# Mutations in a minibinder against a peptidoglycan binding-like domain-containing protein

The target is a peptidoglycan binding-like domain-containing protein from Pseudomonadota.

Target sequence: MAFSTTLIGTSGKLHTTYNTDWSVGRIGSNTREDVMLVQALFKIFYYELLGFNHDFDPPPNWNEVIAVDGYYGPVTQKHITHFQEQAIARGRKVLPDGIFDPFREPGASSTISKTRYALDLLNNGCANSCEEQNIDNYSNLPNREDMPALLRSALKKVKKKASKYS

Starting binder sequence: QPDFKLLGINVARAVANPGDPKYRKRARKVLEFTARLAAAKPDKPEYREHYEEFLAEYRKLEQ

In silico complex, binder last:
């Protein structure tokens, strides 16, 4: 299930980032809590941070905030693909395969494809923009009352590695 | 639910910096999104109220 990882930044401050245990997207395991995490991060990045996310616009159907319901479907897949394409358009080395793999470590590249993990980049986008705006939408994610109890419970678990890599 | 307080800052920032096209562009994105959201959710009148509030503020740029 989705989980939290704690890291020490360059300033010595503790930071929390969020990871999936398994892949979300095309041919992914799409476990419920993993899908909930991905949906929650898109909700923060595209909709809560609209105008503060360095011009990352949501997918063309802007008439609805993405639901955080843990059900993988066409809307969730569209956001995954859209984010990968936007990251590539901005010069990031991201694999445009429609799959969010768990990242091995924050900031690390895949040793196979030598690309960045899109899920890691999405976490960074949320964290940086929330910090710039001095809001806790991202850092308080495990305690947000508007998030499903399953997601909140999952993110209270702290671990270092996704099950995919164990 | 969108963070309407944070969205509203985009519009206020454009009004405070009328010569900066970056802020005007972001304010227009907020107007477009909130208009579409209000149209999609007529059972939530607060969405239309926020859109109209943002539009009224934005119109200060147009005189």
């Amino acid at each position: 299930m989705a989980f939290s990882t704690t890291l020490i930044g360059t300033s010595g401050k503790l930071h929390t980032t969020y990871n999936t245990d398994w892949s979300v997207g095309r041919i992914g395991s799409n476990t419920r809590e993993d899908v909930m995490l991905v949906q929650a991060l898109f909700k923060i990045f595209y909709y809560e941070l609209l105008g503060f996310n360095h011009d990352f616009d949501p997918p063309p159907n802007w008439n609805e905030v993405i639901a955080v319901d843990g059900y993988y479907g066409p809307v969730t897949q569209k956001h995954i693909t859209h984010f990968q394409e936007q990251a590539i358009a901005r010069g990031r080395k991201v694999l445009p395969d429609g799959i969010f793999d768990p990242f091995r470590e924050p900031g690390a590249s895949s040793t196979i494809s030598k690309t960045r993990y899109a899920l890691d980049l999405l976490n960074n986008g949320c964290a940086n923009s929330c910090e710039e705006q001095n809001i806790d939408n991202y850092s308080n994610l495990p305690n947000r009352e508007d998030m499903p109890a399953l997601l909140r419970s999952a993110l209270k678990k702290v671990k270092k590695k996704a099950s995919k890599y164990s | 639910q969108p963070d309407f307080k944070l969205l509203g800052i985009n519009v206020a920032r454009a009004v405070a910096n009328p010569g900066d096209p970056k802020y005007r562009k972001r304010a227009r994105k907020v107007l477009e999104f909130t208009a579409r959201l209000a149209a999609a959710k007529p059972d939530k009148p607060e969405y239309r109220e926020h859109y109209e509030e943002f539009l009224a503020e934005y119109r200060k740029l147009e005189q």

Every structure and every verdict on binding here comes from computation, not from experiment.

## L6V and R13Q

The first variant combines L6V and R13Q in the binder's first helix, and the calculation strongly favors it over the starting design. Leu6 rests against target Leu49, Phe52 and Gln133, whereas the smaller valine meets target Ile135. Arg13 lies against target Phe52, and its replacement hydrogen bonds to target Gln133. Nearby, the backbone of binder Gln1 gains a hydrogen bond to target Lys43, binder Asp3 approaches target Glu48 despite their like charges, and binder Asn10 loses contact with target Gly51. The helix may sit better with shorter side chains, though this comparison cannot divide the credit. The variant becomes the working design.

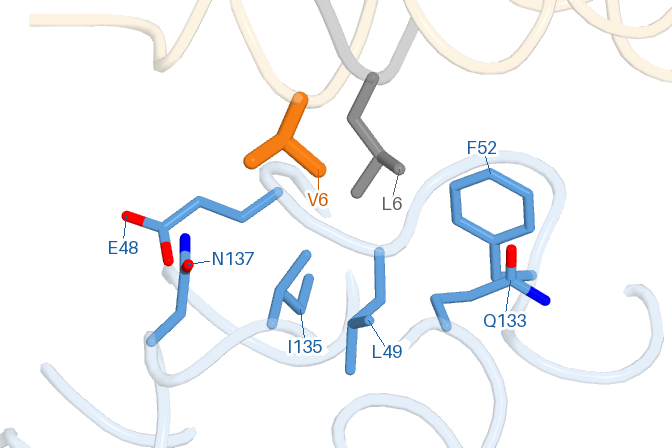
L6V beside target Leu49, Phe52, Gln133 and Ile135, with the old side chain in gray, the new one in orange and target residues in blue. Dashes in these pictures mark polar contacts in a single prediction; only those that persist from model to model count as bonds in the text.

## E32D

E32D, in the second helix, is favored by the calculation. The mutation keeps the negative charge and shortens the side chain by one carbon. Neither residue makes a lasting contact with the target, so the contacts do not explain the gain. Asp32 joins the working design.

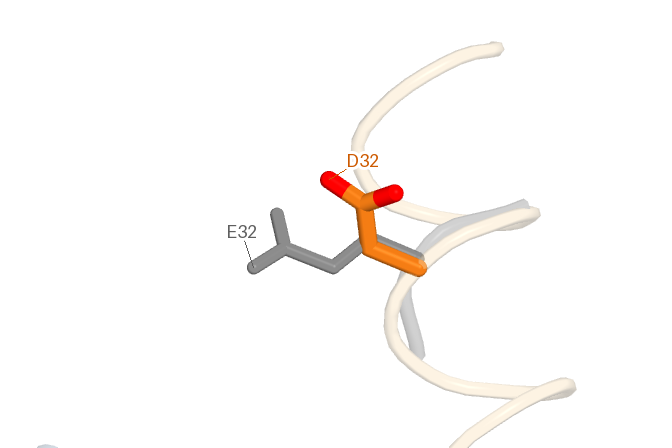
E32D, with no target residue near enough to be drawn.

## Q13R

Restoring the first helix's original arginine with Q13R is strongly disfavored by the calculation. In the working design, Gln13 touches target Phe52 and hydrogen bonds to target Gln133; with arginine, the binder cannot be placed reliably. This reversal suggests that glutamine contributed to the earlier gain, perhaps because a neutral amide suits that site better than a longer, charged group. Gln13 stays.

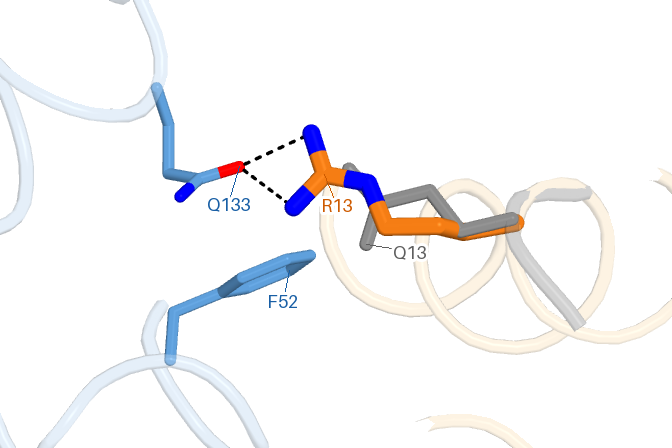
Q13R next to target Phe52 and Gln133.

## N10L

The calculation strongly disfavors N10L, also in the first helix. Binder Asn10 hydrogen bonds to the backbone of target Leu50 while lying against target Phe52, and the variant has no dependable binding geometry. Leucine is similar in size but has no polar group, so the missing hydrogen bond is a likely cause. The working design keeps asparagine.

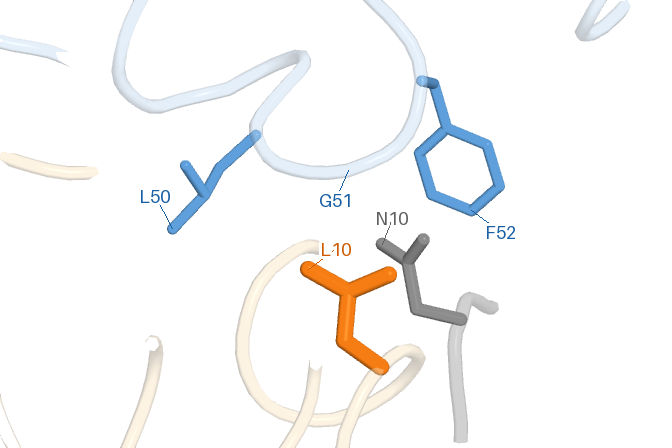
N10L alongside target Leu50, Gly51 and Phe52.

## V6Y and V30A

Pairing V6Y in the first helix with V30A in the second is heavily disfavored. Beforehand, binder Val6 sits against target Ile135 and binder Val30 only grazes target Leu50; afterwards, the binder's position is uncertain. Tyrosine may be too large for its site, or alanine may leave the binder less well packed. Neither mutation is retained.

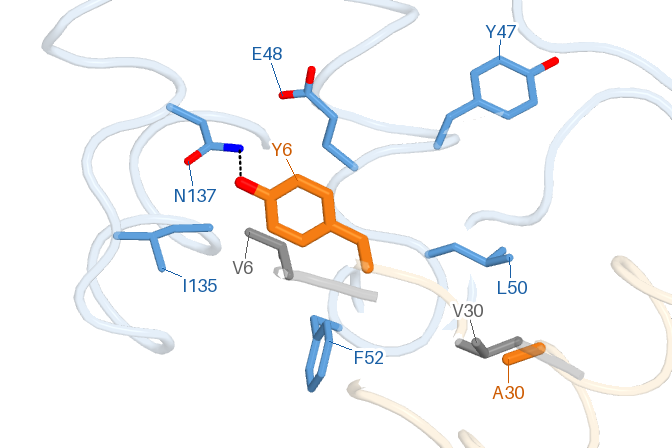
V6Y and V30A among target Tyr47, Leu50, Phe52 and Ile135.

## A40R

A40R, at the end of the second helix, is disfavored by a wide margin. Binder Ala40 lies against target Asn63. Arginine preserves that contact and adds packing and a salt bridge with target Glu64, but binder Leu37 loses its own contact with Glu64. The long side chain may displace packing that is worth more than the new charge pair. Alanine remains.

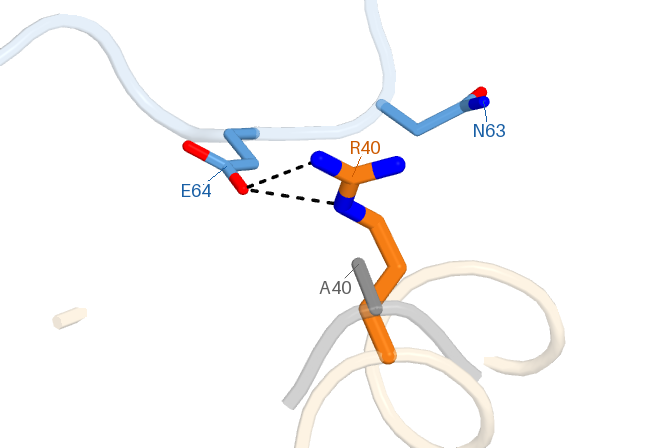
A40R facing target Asn63 and Glu64.

## I9P and K41R

The variant with I9P in the first helix and K41R in the loop after the second is strongly disfavored by the calculation. In the working design, Ile9 leans on target Phe52 and Lys41 just brushes target Glu64. The variant yields no trustworthy complex. Proline tends to break helices, making it the likelier culprit, although the arginine is not tested alone. Both are dropped.

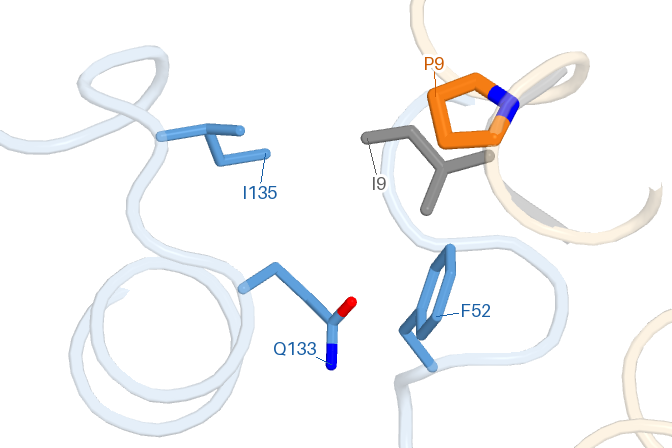
I9P near target Phe52, Gln133 and Ile135.

## R26V and R36A

Replacing two arginines of the second helix, through R26V and R36A, is strongly disfavored. Binder Arg26 lies against target Gly51 and hydrogen bonds to its backbone, while binder Arg36 contacts target Asn63. Without them, the calculation finds no convincing placement. Short nonpolar side chains probably cannot make up for the lost reach and hydrogen bonding, and both arginines are kept.

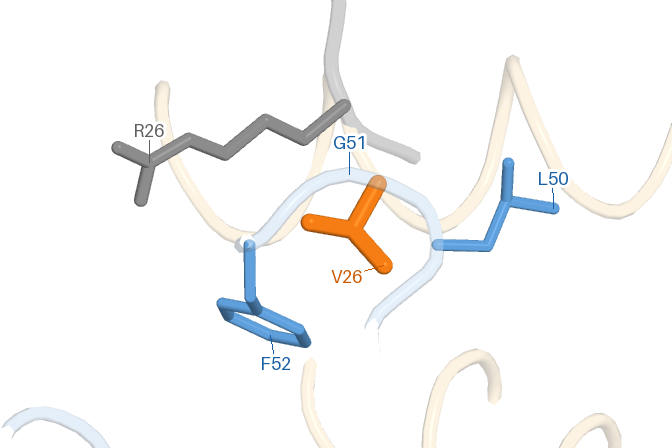
R26V opposite target Leu50, Gly51 and Phe52.

## R36H

The calculation heavily disfavors the single mutation R36H. Where binder Arg36 rests on target Asn63, histidine meets the neighboring Trp62 instead. Contact between the rings apparently does not compensate for leaving Asn63, which the longer, more flexible arginine reaches. The working design is unchanged.

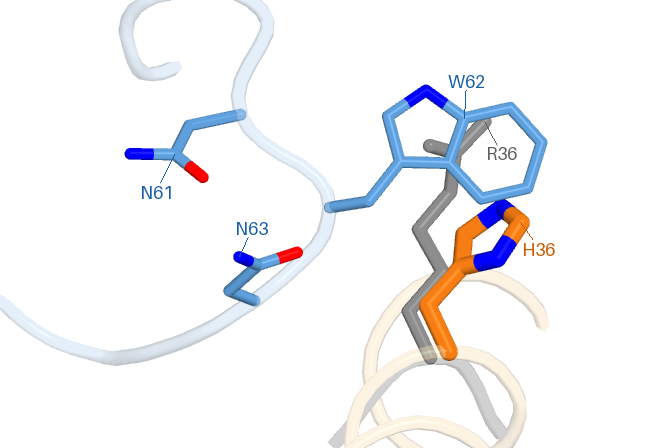
R36H with target Asn61, Trp62 and Asn63.

## I9T and K41G

Together, I9T and K41G are strongly disfavored by the calculation. They replace the isoleucine that meets target Phe52 and the lysine at the edge of target Glu64, leaving the binding mode unresolved. Threonine offers the aromatic ring less nonpolar surface, and glycine may loosen the binder's loop. Both variants lacking Ile9 fare poorly, but both also alter position 41, so the cause remains open. Neither mutation is carried forward.

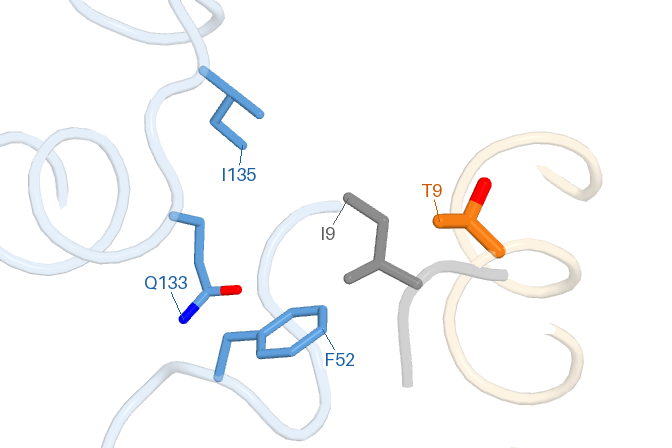
I9T beside target Phe52, Gln133 and Ile135.

## K41Q and E53R

The combination of K41Q in the loop and E53R in the third helix is favored by the calculation. In place of lysine's marginal contact with target Glu64, binder Gln41 hydrogen bonds to the backbone of target Asn63. Binder position 53 has no persistent target contact before or after. Elsewhere, binder Lys29 and Phe33 gain packing against target Leu50 and Trp62, respectively, while binder Leu7 parts from Leu50. The new hydrogen bond is a plausible source of the gain, though an indirect effect of Arg53 cannot be excluded. Both mutations enter the working design.

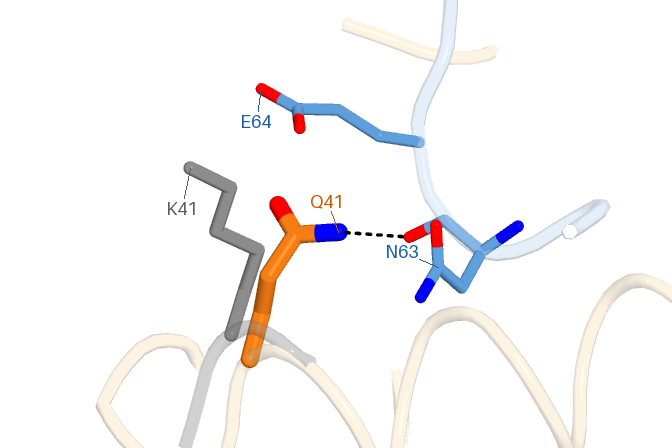
K41Q next to target Asn63 and Glu64.

## N10W and K29N

N10W in the first helix, with K29N in the second, is heavily disfavored. In the working design, Asn10 bonds to the backbone of target Leu50, while Lys29 lies against target Leu50 and Trp62 and forms salt bridges with target Asp55 and Asp57. No reliable arrangement emerges for the variant. Tryptophan may crowd the target backbone, and asparagine lacks both the length and the charge of lysine. The pair is set aside.

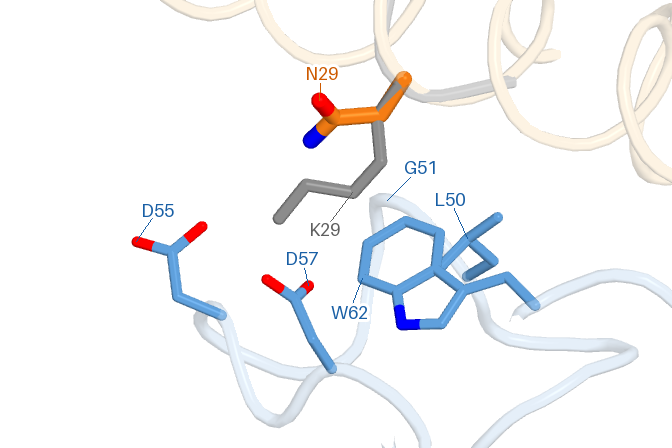
K29N, overlaid on the earlier design's pose, with target Leu50, Asp55, Asp57 and Trp62.

## D3Q and R26F

The calculation strongly disfavors D3Q, in the N-terminal loop, combined with R26F. Binder Asp3 sits against the like-charged target Glu48 but also hydrogen bonds to target Asn137, and binder Arg26 bonds to the backbone of target Gly51. The variant cannot be positioned with confidence. Any relief of repulsion may be outweighed by disturbing these hydrogen bonds, since a phenylalanine side chain cannot form one. Asp3 and Arg26 stay.

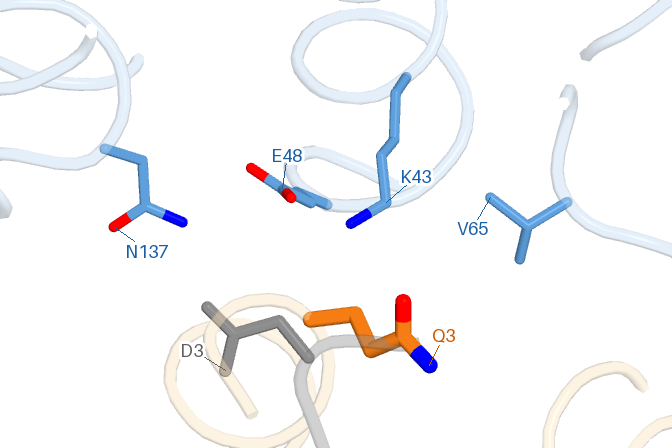
D3Q among target Lys43, Glu48, Val65 and Asn137.

## R26A

On its own, R26A is strongly disfavored by the calculation. Alanine still touches target Gly51 and also meets target Phe52, but arginine's hydrogen bond to the Gly51 backbone is gone. Binder Tyr23 picks up contact with Phe52 as binder Ile9 loses it, and binder Phe33 reaches target Val65. This rearranged packing seems a poor substitute for the hydrogen bond, a reading consistent with the valine and phenylalanine variants. Arginine is retained.

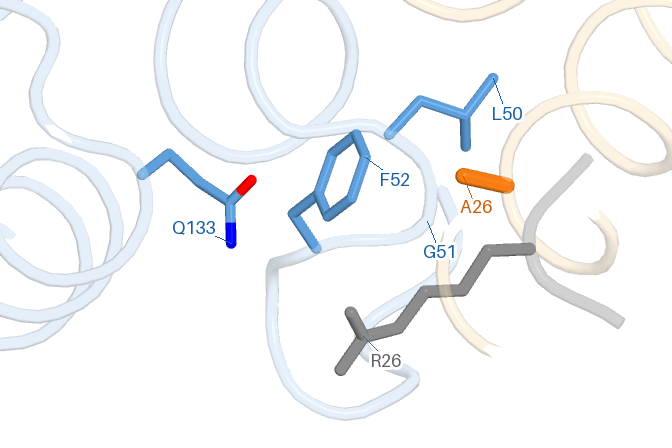
R26A near target Leu50, Gly51, Phe52 and Gln133.

## N10F and Q41N

The variant carrying N10F and Q41N is disfavored by a large margin. Both original residues hydrogen bond to the target backbone, binder Asn10 at Leu50 and binder Gln41 at Asn63, and the mutated binder has no well-defined placement. Phenylalanine cannot supply the first bond, and asparagine may be too short for the second. The working design takes neither.

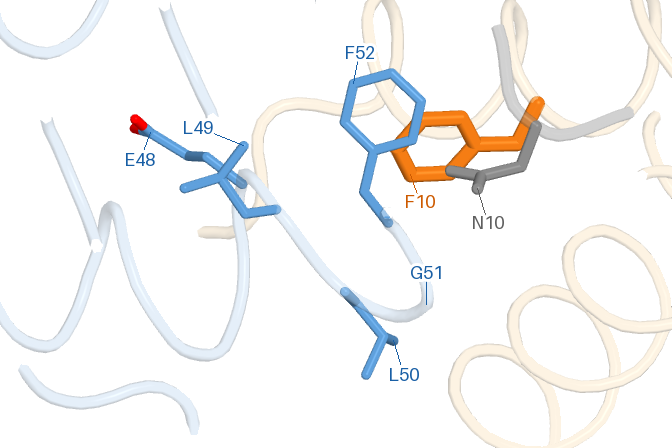
N10F along the target stretch from Glu48 to Phe52.

## R36H in the presence of Gln41 and Arg53

Applied to the updated working design, R36H is again strongly disfavored by the calculation. Binder Arg36 now spans target Trp62 and Asn63, and with histidine the complex is too uncertain to assign contacts. The agreement across two backgrounds supports a preference for a long, flexible side chain, though charge may also matter. Arg36 remains.

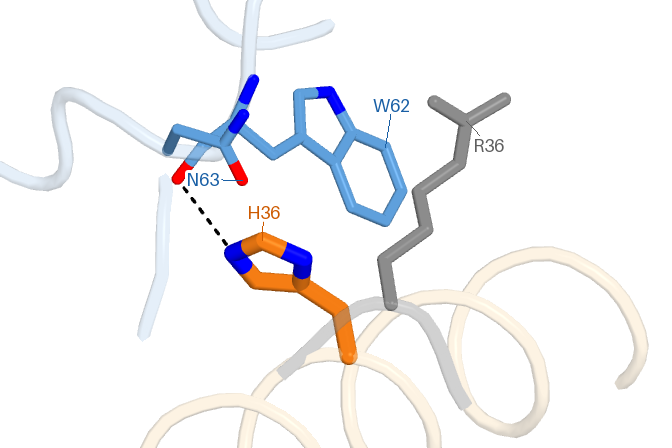
R36H beside target Trp62 and Asn63.

## K25Y and K29Y

Introducing tyrosines into the second helix with K25Y and K29Y is heavily disfavored. Binder Lys25 pairs with target Asp55, and binder Lys29 with target Asp55 and Asp57 while also touching Leu50 and Trp62. The variant finds no credible fit. Tyrosine can offer packing but no positive charge, which probably leaves this acidic patch without partners. Both lysines are kept.

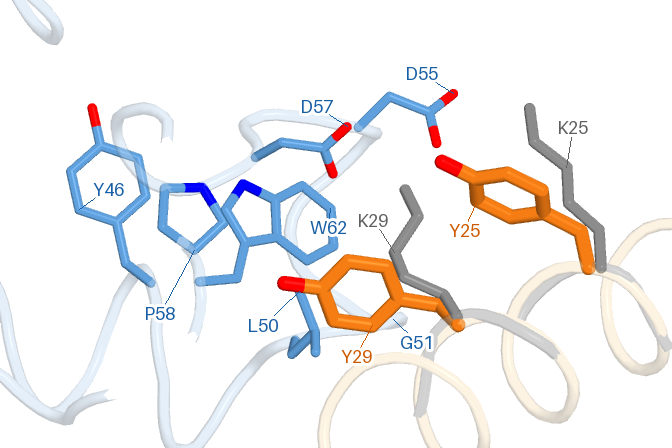
K25Y and K29Y, overlaid on the earlier design's pose, with target Leu50, Asp55, Asp57 and Trp62.

## N10Y and K29R

The calculation strongly disfavors N10Y together with K29R. The mutations replace the residues that engage the target's Leu50 backbone and its Asp55 and Asp57 side chains, and the binder's placement becomes unreliable. Arginine preserves the positive charge, so suspicion falls mainly on the bulky tyrosine, in line with every other replacement of Asn10. Whether arginine alone would be tolerated is unknown, and neither mutation is adopted.

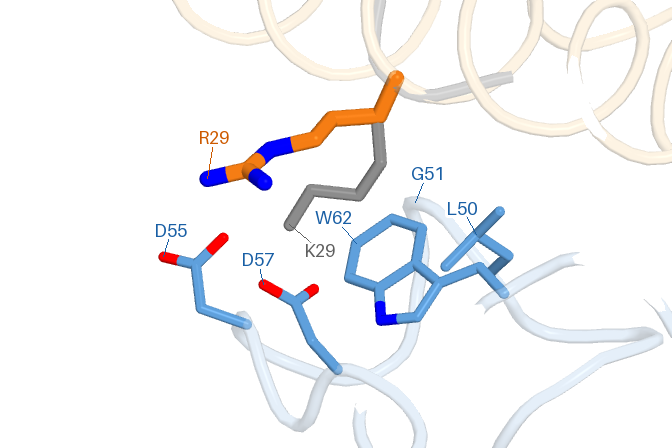
K29R, overlaid on the earlier design's pose, near target Leu50, Asp55, Asp57 and Trp62.

## The design carrying L6V, R13Q, E32D, K41Q and E53R

The best design overall is the one reached with K41Q and E53R, which also carries L6V, R13Q and E32D. The calculation strongly favors it over the starting design, and its interface is predicted with confidence.

Final binder sequence: QPDFKVLGINVAQAVANPGDPKYRKRARKVLDFTARLAAAQPDKPEYREHYERFLAEYRKLEQ

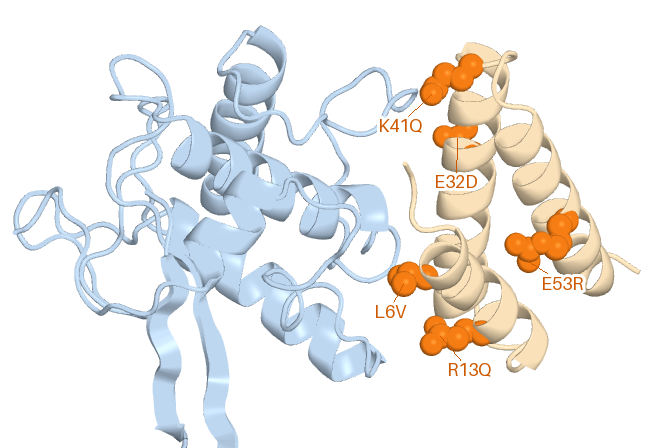
The whole final complex, with the target in pale blue, the binder in pale orange and side chains that differ from the start as orange spheres.

## What the target wants from a binder

The predictions favor polar side chains that hydrogen bond to the target's loop backbone: binder Asn10 to Leu50, Arg26 to Gly51 and, less certainly, Gln41 to Asn63. They also favor the neutral amide of binder Gln13 facing target Gln133, a long arginine at binder position 36 across target Trp62 and Asn63, and a small alanine at position 40. Single mutations support the choices at positions 10, 13, 26, 36 and 40, as well as the unexplained preference for Asp32.

Paired mutations give less direct support to aliphatic residues at binder positions 6 and 9, against target Ile135 and Phe52, and to lysines at 25 and 29, facing the patch formed by target Asp55 and Asp57. Binder Phe33 supplies aromatic packing against target Tyr47, Leu50 and Trp62 in the model, although it is never varied.

The predictions argue against trading hydrogen bonding groups for nonpolar or aromatic ones and, more tentatively, against removing the positive charge opposite the aspartates or putting proline in the first helix. They also favor preserving existing contacts over simply adding new ones, since neither the salt bridge from A40R nor the extra packing from R26A improves predicted binding.